Interviewer: What chemical problem does this site pose?

Designer: It mixes acidic side chains and an arginine with aromatic and aliphatic patches and an exposed stretch of backbone. A binder has to cover the greasy parts while giving the polar groups partners. The target is a contact-dependent growth inhibition system immunity protein from Methylobacterium. Every structure and binding effect here comes from computation, not measurement.

Interviewer: The target sequence is: MNADWREFCGWFHQDADILGDSWDKIVAFVVSYRSRENALKIRDFLDDLLAKDLSDQELMDIWLESPADVYLRDKEAYRNFYTMIRDTADRHVQGLLPRSPLPKDV

The starting design, an 89-residue minibinder, is: MTIEEIVEVAIEKALELLPEKERELVLKHGLDNAMVSITTDPETGEITIRVKFTFYDEDNRKVTFVADYVANPDDPDLKLKDASLYIHV

The two are predicted to dock like this:
Amino acid sequence: MNADWREFCGWFHQDADILGDSWDKIVAFVVSYRSRENALKIRDFLDDLLAKDLSDQELMDIWLESPADVYLRDKEAYRNFYTMIRDTADRHVQGLLPRSPLPKDV
Amino acid sequence: MTIEEIVEVAIEKALELLPEKERELVLKHGLDNAMVSITTDPETGEITIRVKFTFYDEDNRKVTFVADYVANPDDPDLKLKDASLYIHV
């Protein structure tokens, strides 16, 4: 497993909802608090992954093999999820992703 | 049971707990934000599962529903531990 991807997925644990109230906000938080160099590595990993013509099950299995312990509704959700992460990382690489505000209880 | 099977069963059970109006809103709009967390006790094998739905009601207020389940290796049926519905202002 790619080390940068493994580290990214490690942010997705049972308390991840403190970072945002939707998946897009959680992803934006995690990406915005990491370097643009990190975001470049995540974007490039996902570009390569999404180009492989993988099935929905194969995409879900990648998440299941990761350190994450929170999950989407079903295997059909993972393609759009990876696309959203990729696009968020790309915005950060381009300097277009504002830093998300800290959670209220920080 | 596999993680995929646990997720599917837990979401189904949590949808059955919702009042009819909230269930309809989740089915129409809220499954995209569904979050299922699964934690296994390494000593006992006990599985704790949390299902979270976040959606907007008819008054455009943010609503969060949380249902917690427990399953064990010798009794794999998901048993409800707690459930709550929050309306954010």

How does the opening substitution, S37->G, fare?

Designer: Binder S37, in the first strand, rests against target Q14. The variant ranks about the same, so the starting design remains the current lead. Glycine only grazes target Q14, D69 and V70, and binder M35 loses contact with target D17. The serine side chain seems to contribute little.

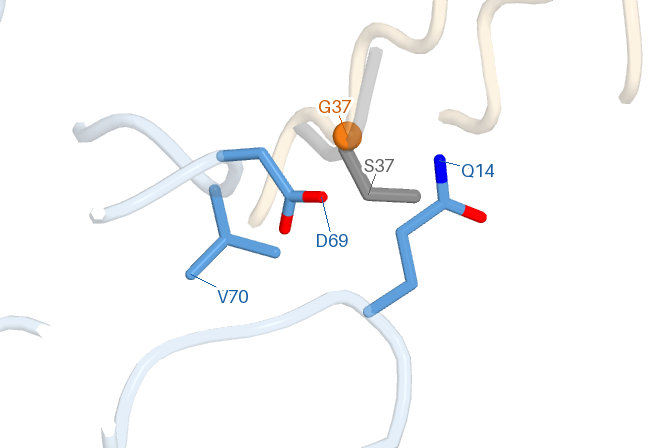
S37->G beside target Q14, D69 and V70, with the old side chain gray, the new orange and target residues blue. Each close-up shows one of several predicted models, with close polar atoms joined by dashes; the description keeps to bonds found in a majority of the models.

Interviewer: What about I11->L + L31->F + D32->F + M35->F?

Designer: Target R73 touches binder I11, brushes L31 and forms a salt bridge with D32, while binder M35 lies against target D17, W23 and V70. This round ranks far worse. L11 keeps its contact, F31 reaches target A77 and N80, F32 meets target W23, N80, F81 and M84, and F35 adds target A16 and I26. The rings may strain the fit, but the added contacts don't explain the loss.

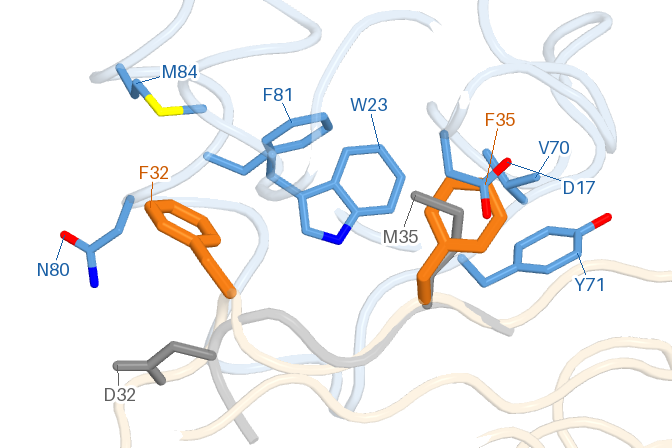
M35->F + D32->F among target D17, W23, V70, F81 and M84.

Interviewer: And D32->W + N33->M + M35->Y + T54->Y?

Designer: Besides replacing D32 and M35 again, this changes binder N33, which touches target S22, and T54, which skims target D21. It is predicted to bind much more weakly. W32 meets target W23, F81 and M84, Y35 hydrogen-bonds to the target backbone around Q14, and Y54 bonds to target D17, while M33 hardly reaches target S22. Bulk could again be the cost, though no substitution is isolated.

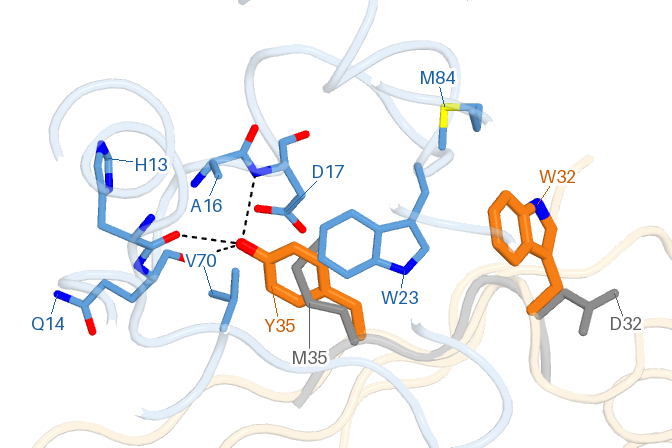
M35->Y + D32->W with target H13, Q14, A16, D17, W23 and M84.

Interviewer: What happens with I11->V + D32->Y + M35->P + V36->Y?

Designer: Binder I11 and D32 engage target R73, M35 covers target W23, and V36 pairs backbone to backbone with target Y71. The variant ranks far worse and has no reliable placement. Proline lacks an amide hydrogen and suits strands poorly, so it may distort the pairing next door.

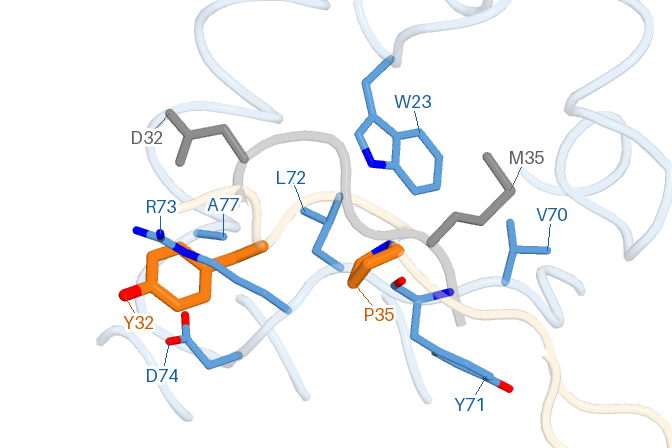
M35->P + D32->Y overlaid on the current lead's pose, near target W23, V70, Y71 and R73.

Interviewer: How about V7->A + L31->M + K52->V + K62->R?

Designer: Binder V7 leans on target Y71, L31 brushes target R73, and K52 and K62 form salt bridges with target D17 and D21 respectively. Predicted binding is much weaker, and the pose is uncertain. Shrinking V7 and removing the charge of K52 are both plausible causes.

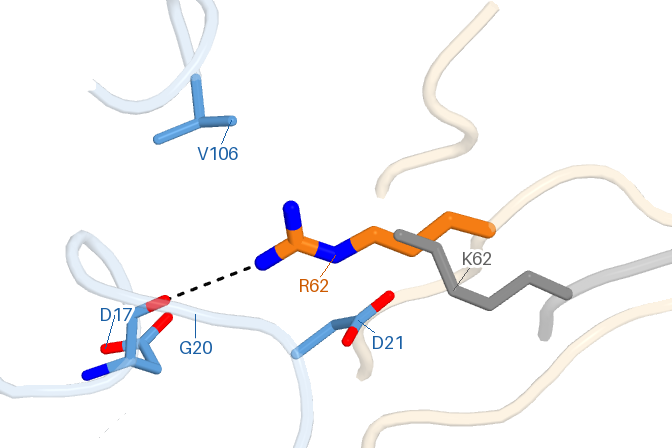
K62->R near target D17, G20 and D21.

Interviewer: And D57->N alone?

Designer: Binder D57, in the second strand, has no lasting contact with the target. The ranking is essentially unchanged, and the substitution isn't kept. Asparagine finds no partner either, suggesting this charge matters little to the interface.

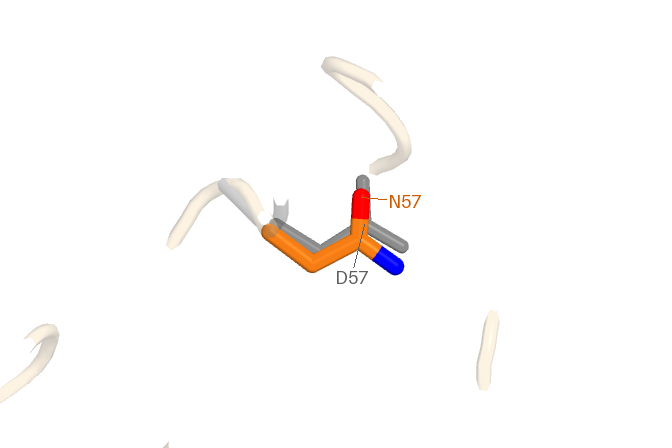
D57->N, with no target residue close enough to draw.

Interviewer: What does E4->R + I11->L + V36->M + K62->R do?

Designer: Binder E4, in the first helix, hydrogen-bonds to target Q57 and touches target M60. The others engage target R73, Y71 and D21 respectively. This one ranks worse. L11 and R62 preserve their contacts, and M36 keeps the backbone pairing while adding packing against target Y71, L72 and R73. R4 loses the bond to target Q57, which may account for the decline.

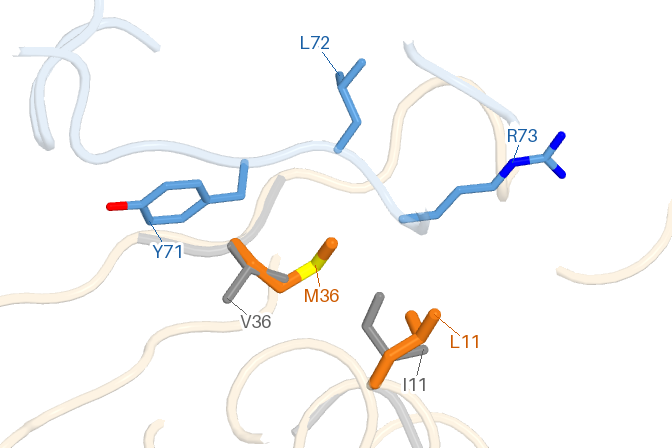
V36->M + I11->L beside target Y71, L72 and R73.

Interviewer: What about H29->K?

Designer: H29 sits in a binder loop without a persistent target contact. The variant is predicted to bind far more weakly. Lysine has no steady partner either, but binder E4 loses its hydrogen bond to target Q57 and A34 loses its bond to target W23, whose backbone now bonds to binder N33. The effect looks indirect, perhaps through the loop's shape.

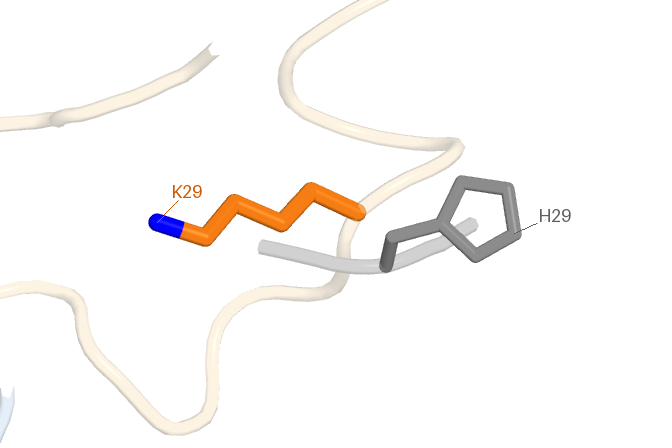
H29->K, with no target residue near enough to show.

Interviewer: And I3->R + E4->D + D32->T + K62->F?

Designer: Binder I3 nestles against target L64 and Y71, E4 bonds to target Q57, and D32 and K62 pair with target R73 and D21. The round ranks far worse, with no dependable pose. Removing those salt bridges while putting a charge on a greasy patch is a likely burden.

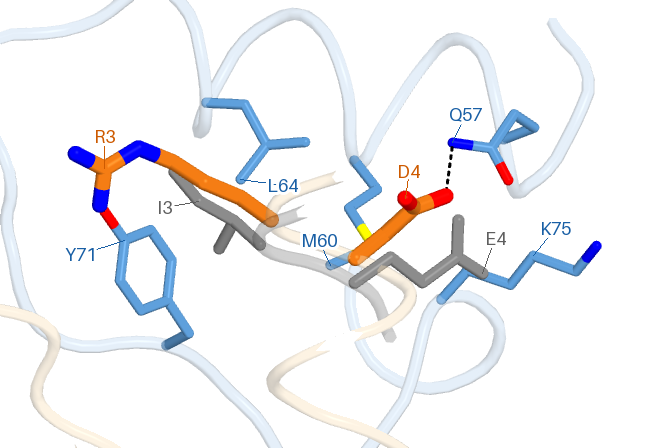
E4->D + I3->R near target Q57, M60, L64 and Y71.

Interviewer: How does V7->M fare by itself?

Designer: Binder V7 faces target Y71 from the first helix. With methionine, predicted binding weakens sharply and no convincing complex emerges. I infer that this space suits a compact, branched side chain and cannot easily take a longer one.

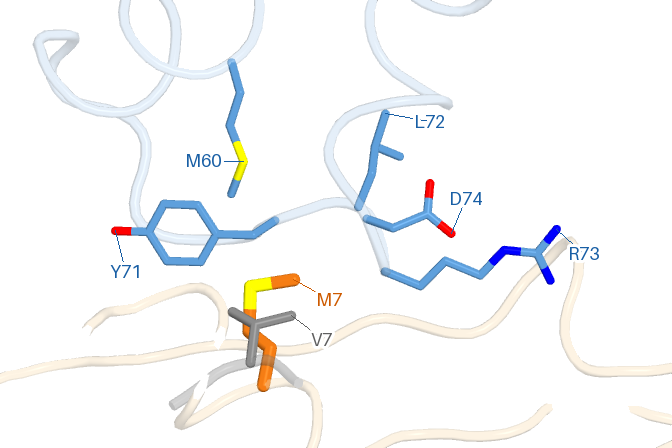
V7->M with target M60, Y71, L72 and R73.

Interviewer: What about E4->A + N33->D + M35->Q + I38->L?

Designer: Binder E4, N33 and M35 contact target Q57, S22 and W23 respectively. I38 pairs with the backbone of target D69 and lies against target Y71. This ranks far worse, and its placement is unresolved. Alanine cannot make glutamate's hydrogen bond, and glutamine is probably too polar for the surface M35 covers.

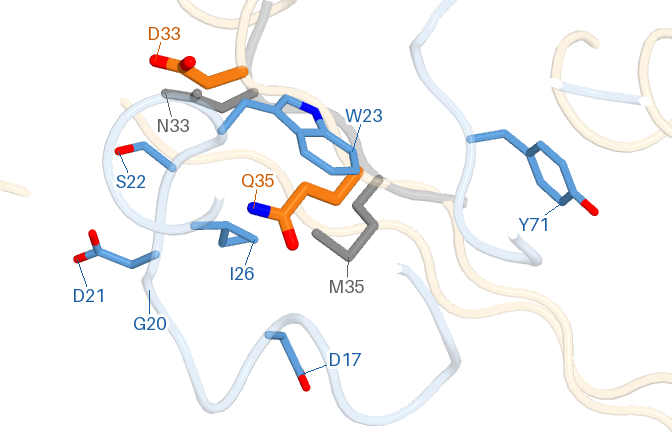
M35->Q + N33->D near target D17, D21, S22 and W23.

Interviewer: And E4->I + L31->K + D32->V + V36->K?

Designer: Binder E4 bonds to target Q57, L31 and D32 sit by target R73, and V36 pairs with target Y71. Much weaker binding is predicted, without a trustworthy pose. Removing an acid and adding lysines near the target's arginine could create repulsion.

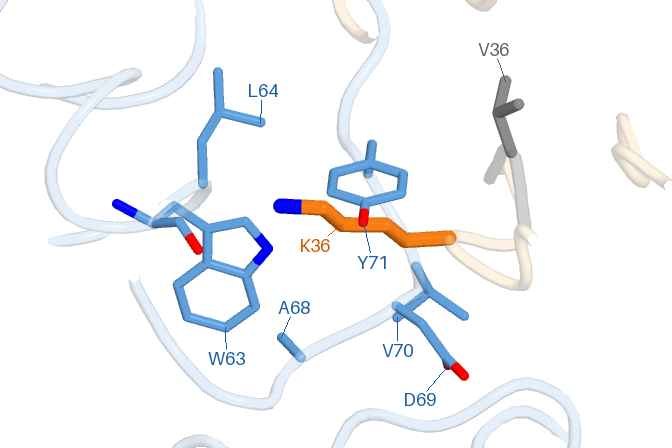
V36->K overlaid on the current lead's pose, near target W63, L64, V70 and Y71.

Interviewer: What comes of S37->G + I38->D + K52->R + T54->S?

Designer: In that order, the old residues touch target Q14, Y71, D17 and, faintly, D21. The variant ranks far worse and cannot be placed reliably. Since S37->G is neutral alone, and K52->R and T54->S are conservative, I suspect I38->D, which replaces hydrophobic packing with a charge.

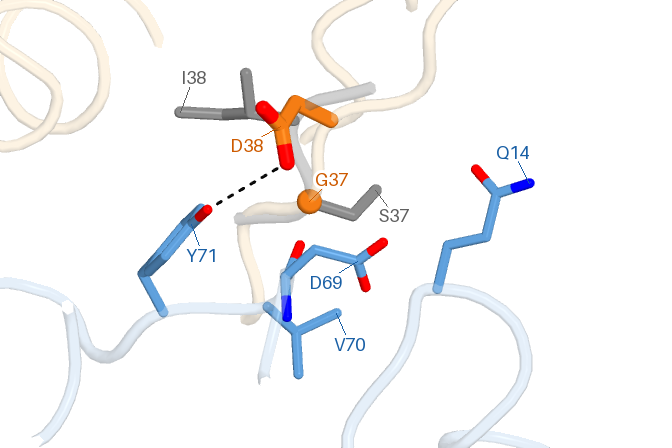
I38->D + S37->G beside target Q14, D69, V70 and Y71.

Interviewer: How about L25->I + D32->L + R50->K + K81->I?

Designer: Of these binder residues, only D32 has a steady partner, target R73. The variant is predicted to bind more tightly and becomes the current lead, carrying all four substitutions forward. L32 settles against target L72, F81 and M84. Target R73 now hydrogen-bonds to binder N33 and the backbone of binder V26, and L31 meets target A77. K50 grazes target D17, while binder I25 and I81 have no steady contact. Leucine probably fills the hydrophobic patch while the arginine finds other partners, but it cannot be credited alone.

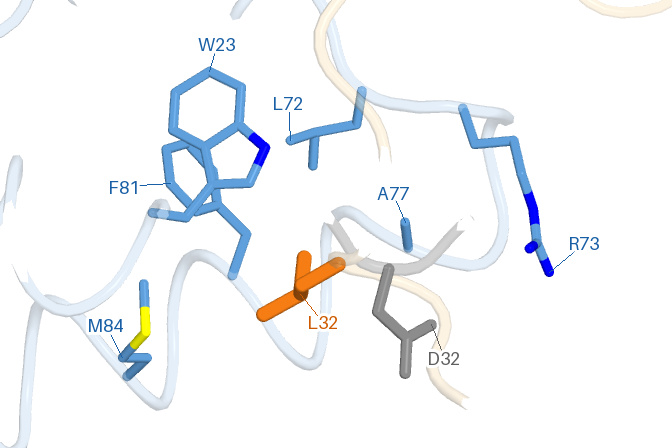
D32->L among target W23, L72, R73, A77, F81 and M84.

Interviewer: What does I3->T do?

Designer: Binder I3 touches target L64 and Y71. Threonine ranks better and joins the current lead. It touches the same residues, so the contacts don't explain the gain. A smaller, partly polar side chain may simply suit the start of this helix.

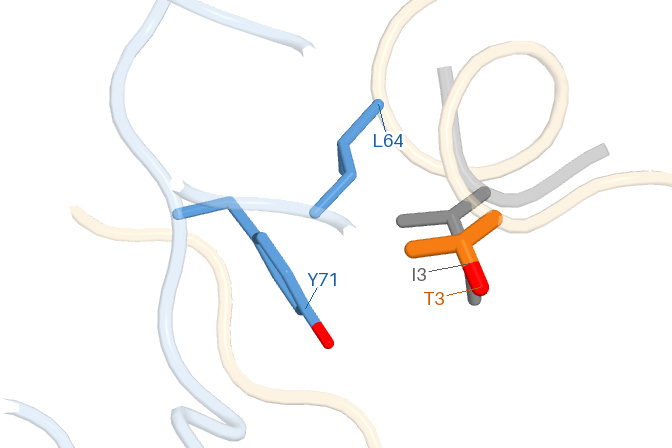
I3->T beside target L64 and Y71.

Interviewer: And E4->K + G30->P + M35->Q + K62->L?

Designer: Binder E4 bonds to target Q57 and K62 pairs with target D21, though each sits near a like charge, target D61 and K25 respectively. G30 skims target R73, and M35 covers target W23. This ranks far worse, leaving the pose in doubt. Any relief from repulsion seems outweighed by lost partners, a more polar position 35 or a stiffened loop.

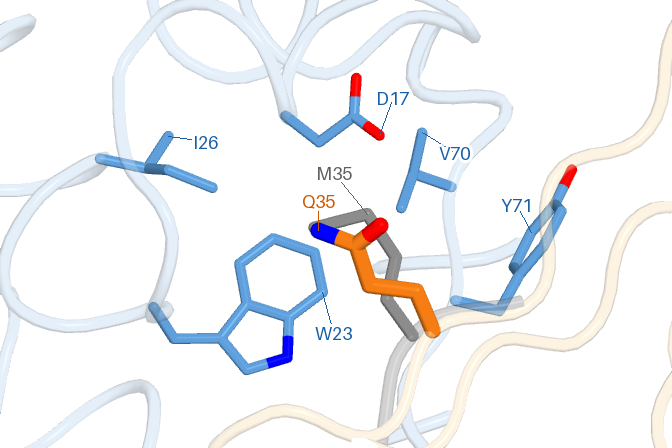
M35->Q with target D17, W23, I26 and V70.

Interviewer: What about N33->Q?

Designer: In the current lead, binder N33 hydrogen-bonds to target R73. Glutamine there is predicted to make binding much weaker. It holds no lasting contact, and binder L32 loses its packing against target N80. The amide is the same, so the extra methylene probably puts it out of position.

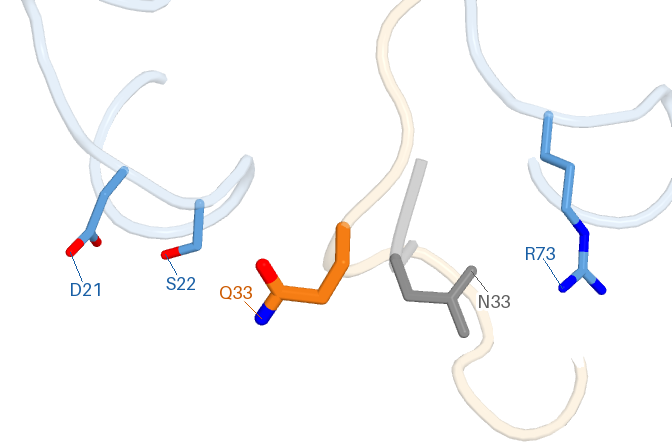
N33->Q near target D21, S22 and R73.

Interviewer: And L27->R + L31->H + A34->G + M35->Y?

Designer: Binder L27 brushes target R73, L31 touches target A77, and M35 covers target D17, W23 and V70. A34 bonds through its backbone to target W23 and rests on target R73. The round ranks far worse. H31 and Y35 gain hydrogen bonds to target D74 and D17, and R27 stays marginal. However, G34 loses the backbone bond, L32 leaves target M84, and K50 loses a salt bridge that the current lead makes with target D17. Glycine may loosen the start of the strand.

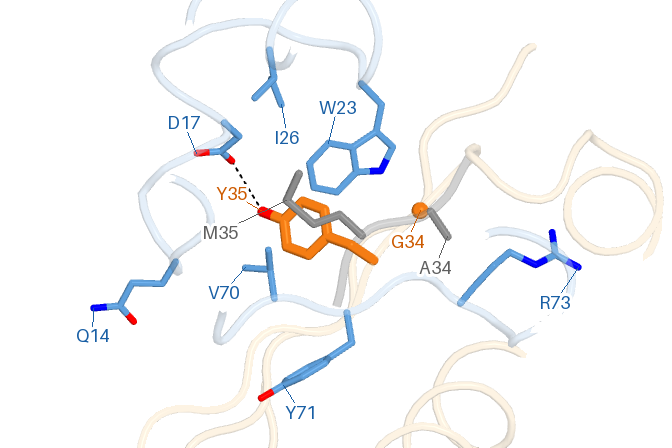
M35->Y + A34->G among target D17, W23, V70 and R73.

Interviewer: Which design ranks best overall?

Designer: The one carrying I3->T + L25->I + D32->L + R50->K + K81->I. It is predicted to bind more tightly than the start, with a confidently modelled interface.

Its sequence is: MTTEEIVEVAIEKALELLPEKEREIVLKHGLLNAMVSITTDPETGEITIKVKFTFYDEDNRKVTFVADYVANPDDPDLKLIDASLYIHV

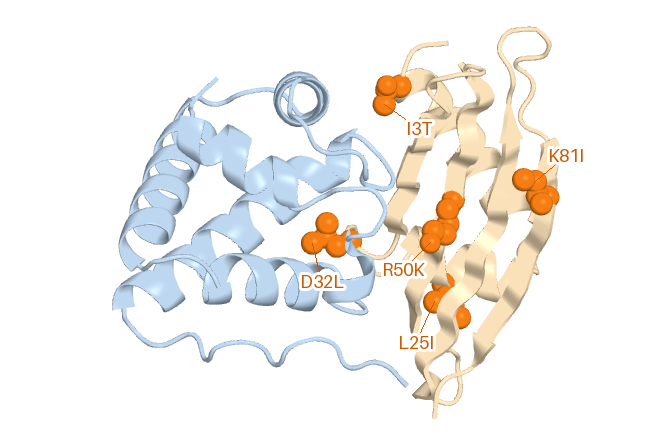
The whole final complex, with the target pale blue, the binder pale orange and side chains that differ from the start as orange spheres.

Interviewer: So what does this target want from a binder?

Designer: The predictions favor a strand whose V36 and I38 pair with the backbone of target Y71 and D69, with binder A34 and M35 against target W23. Around target Y71 they favor compact side chains, binder T3 and V7, with E4 bonding to target Q57. In the binder loop, they favor leucine at 32 for target L72, F81 and M84, asparagine at 33 for target R73, and keeping H29. Binder lysines 50, 52 and 62 complement target D17 and D21.

The clearest things to avoid are V7->M, H29->K and N33->Q, each costly alone. Aromatics at 32 or 35, proline or glutamine at 35, and charges at 36 or 38 also look unfavorable, though they appear only in combinations.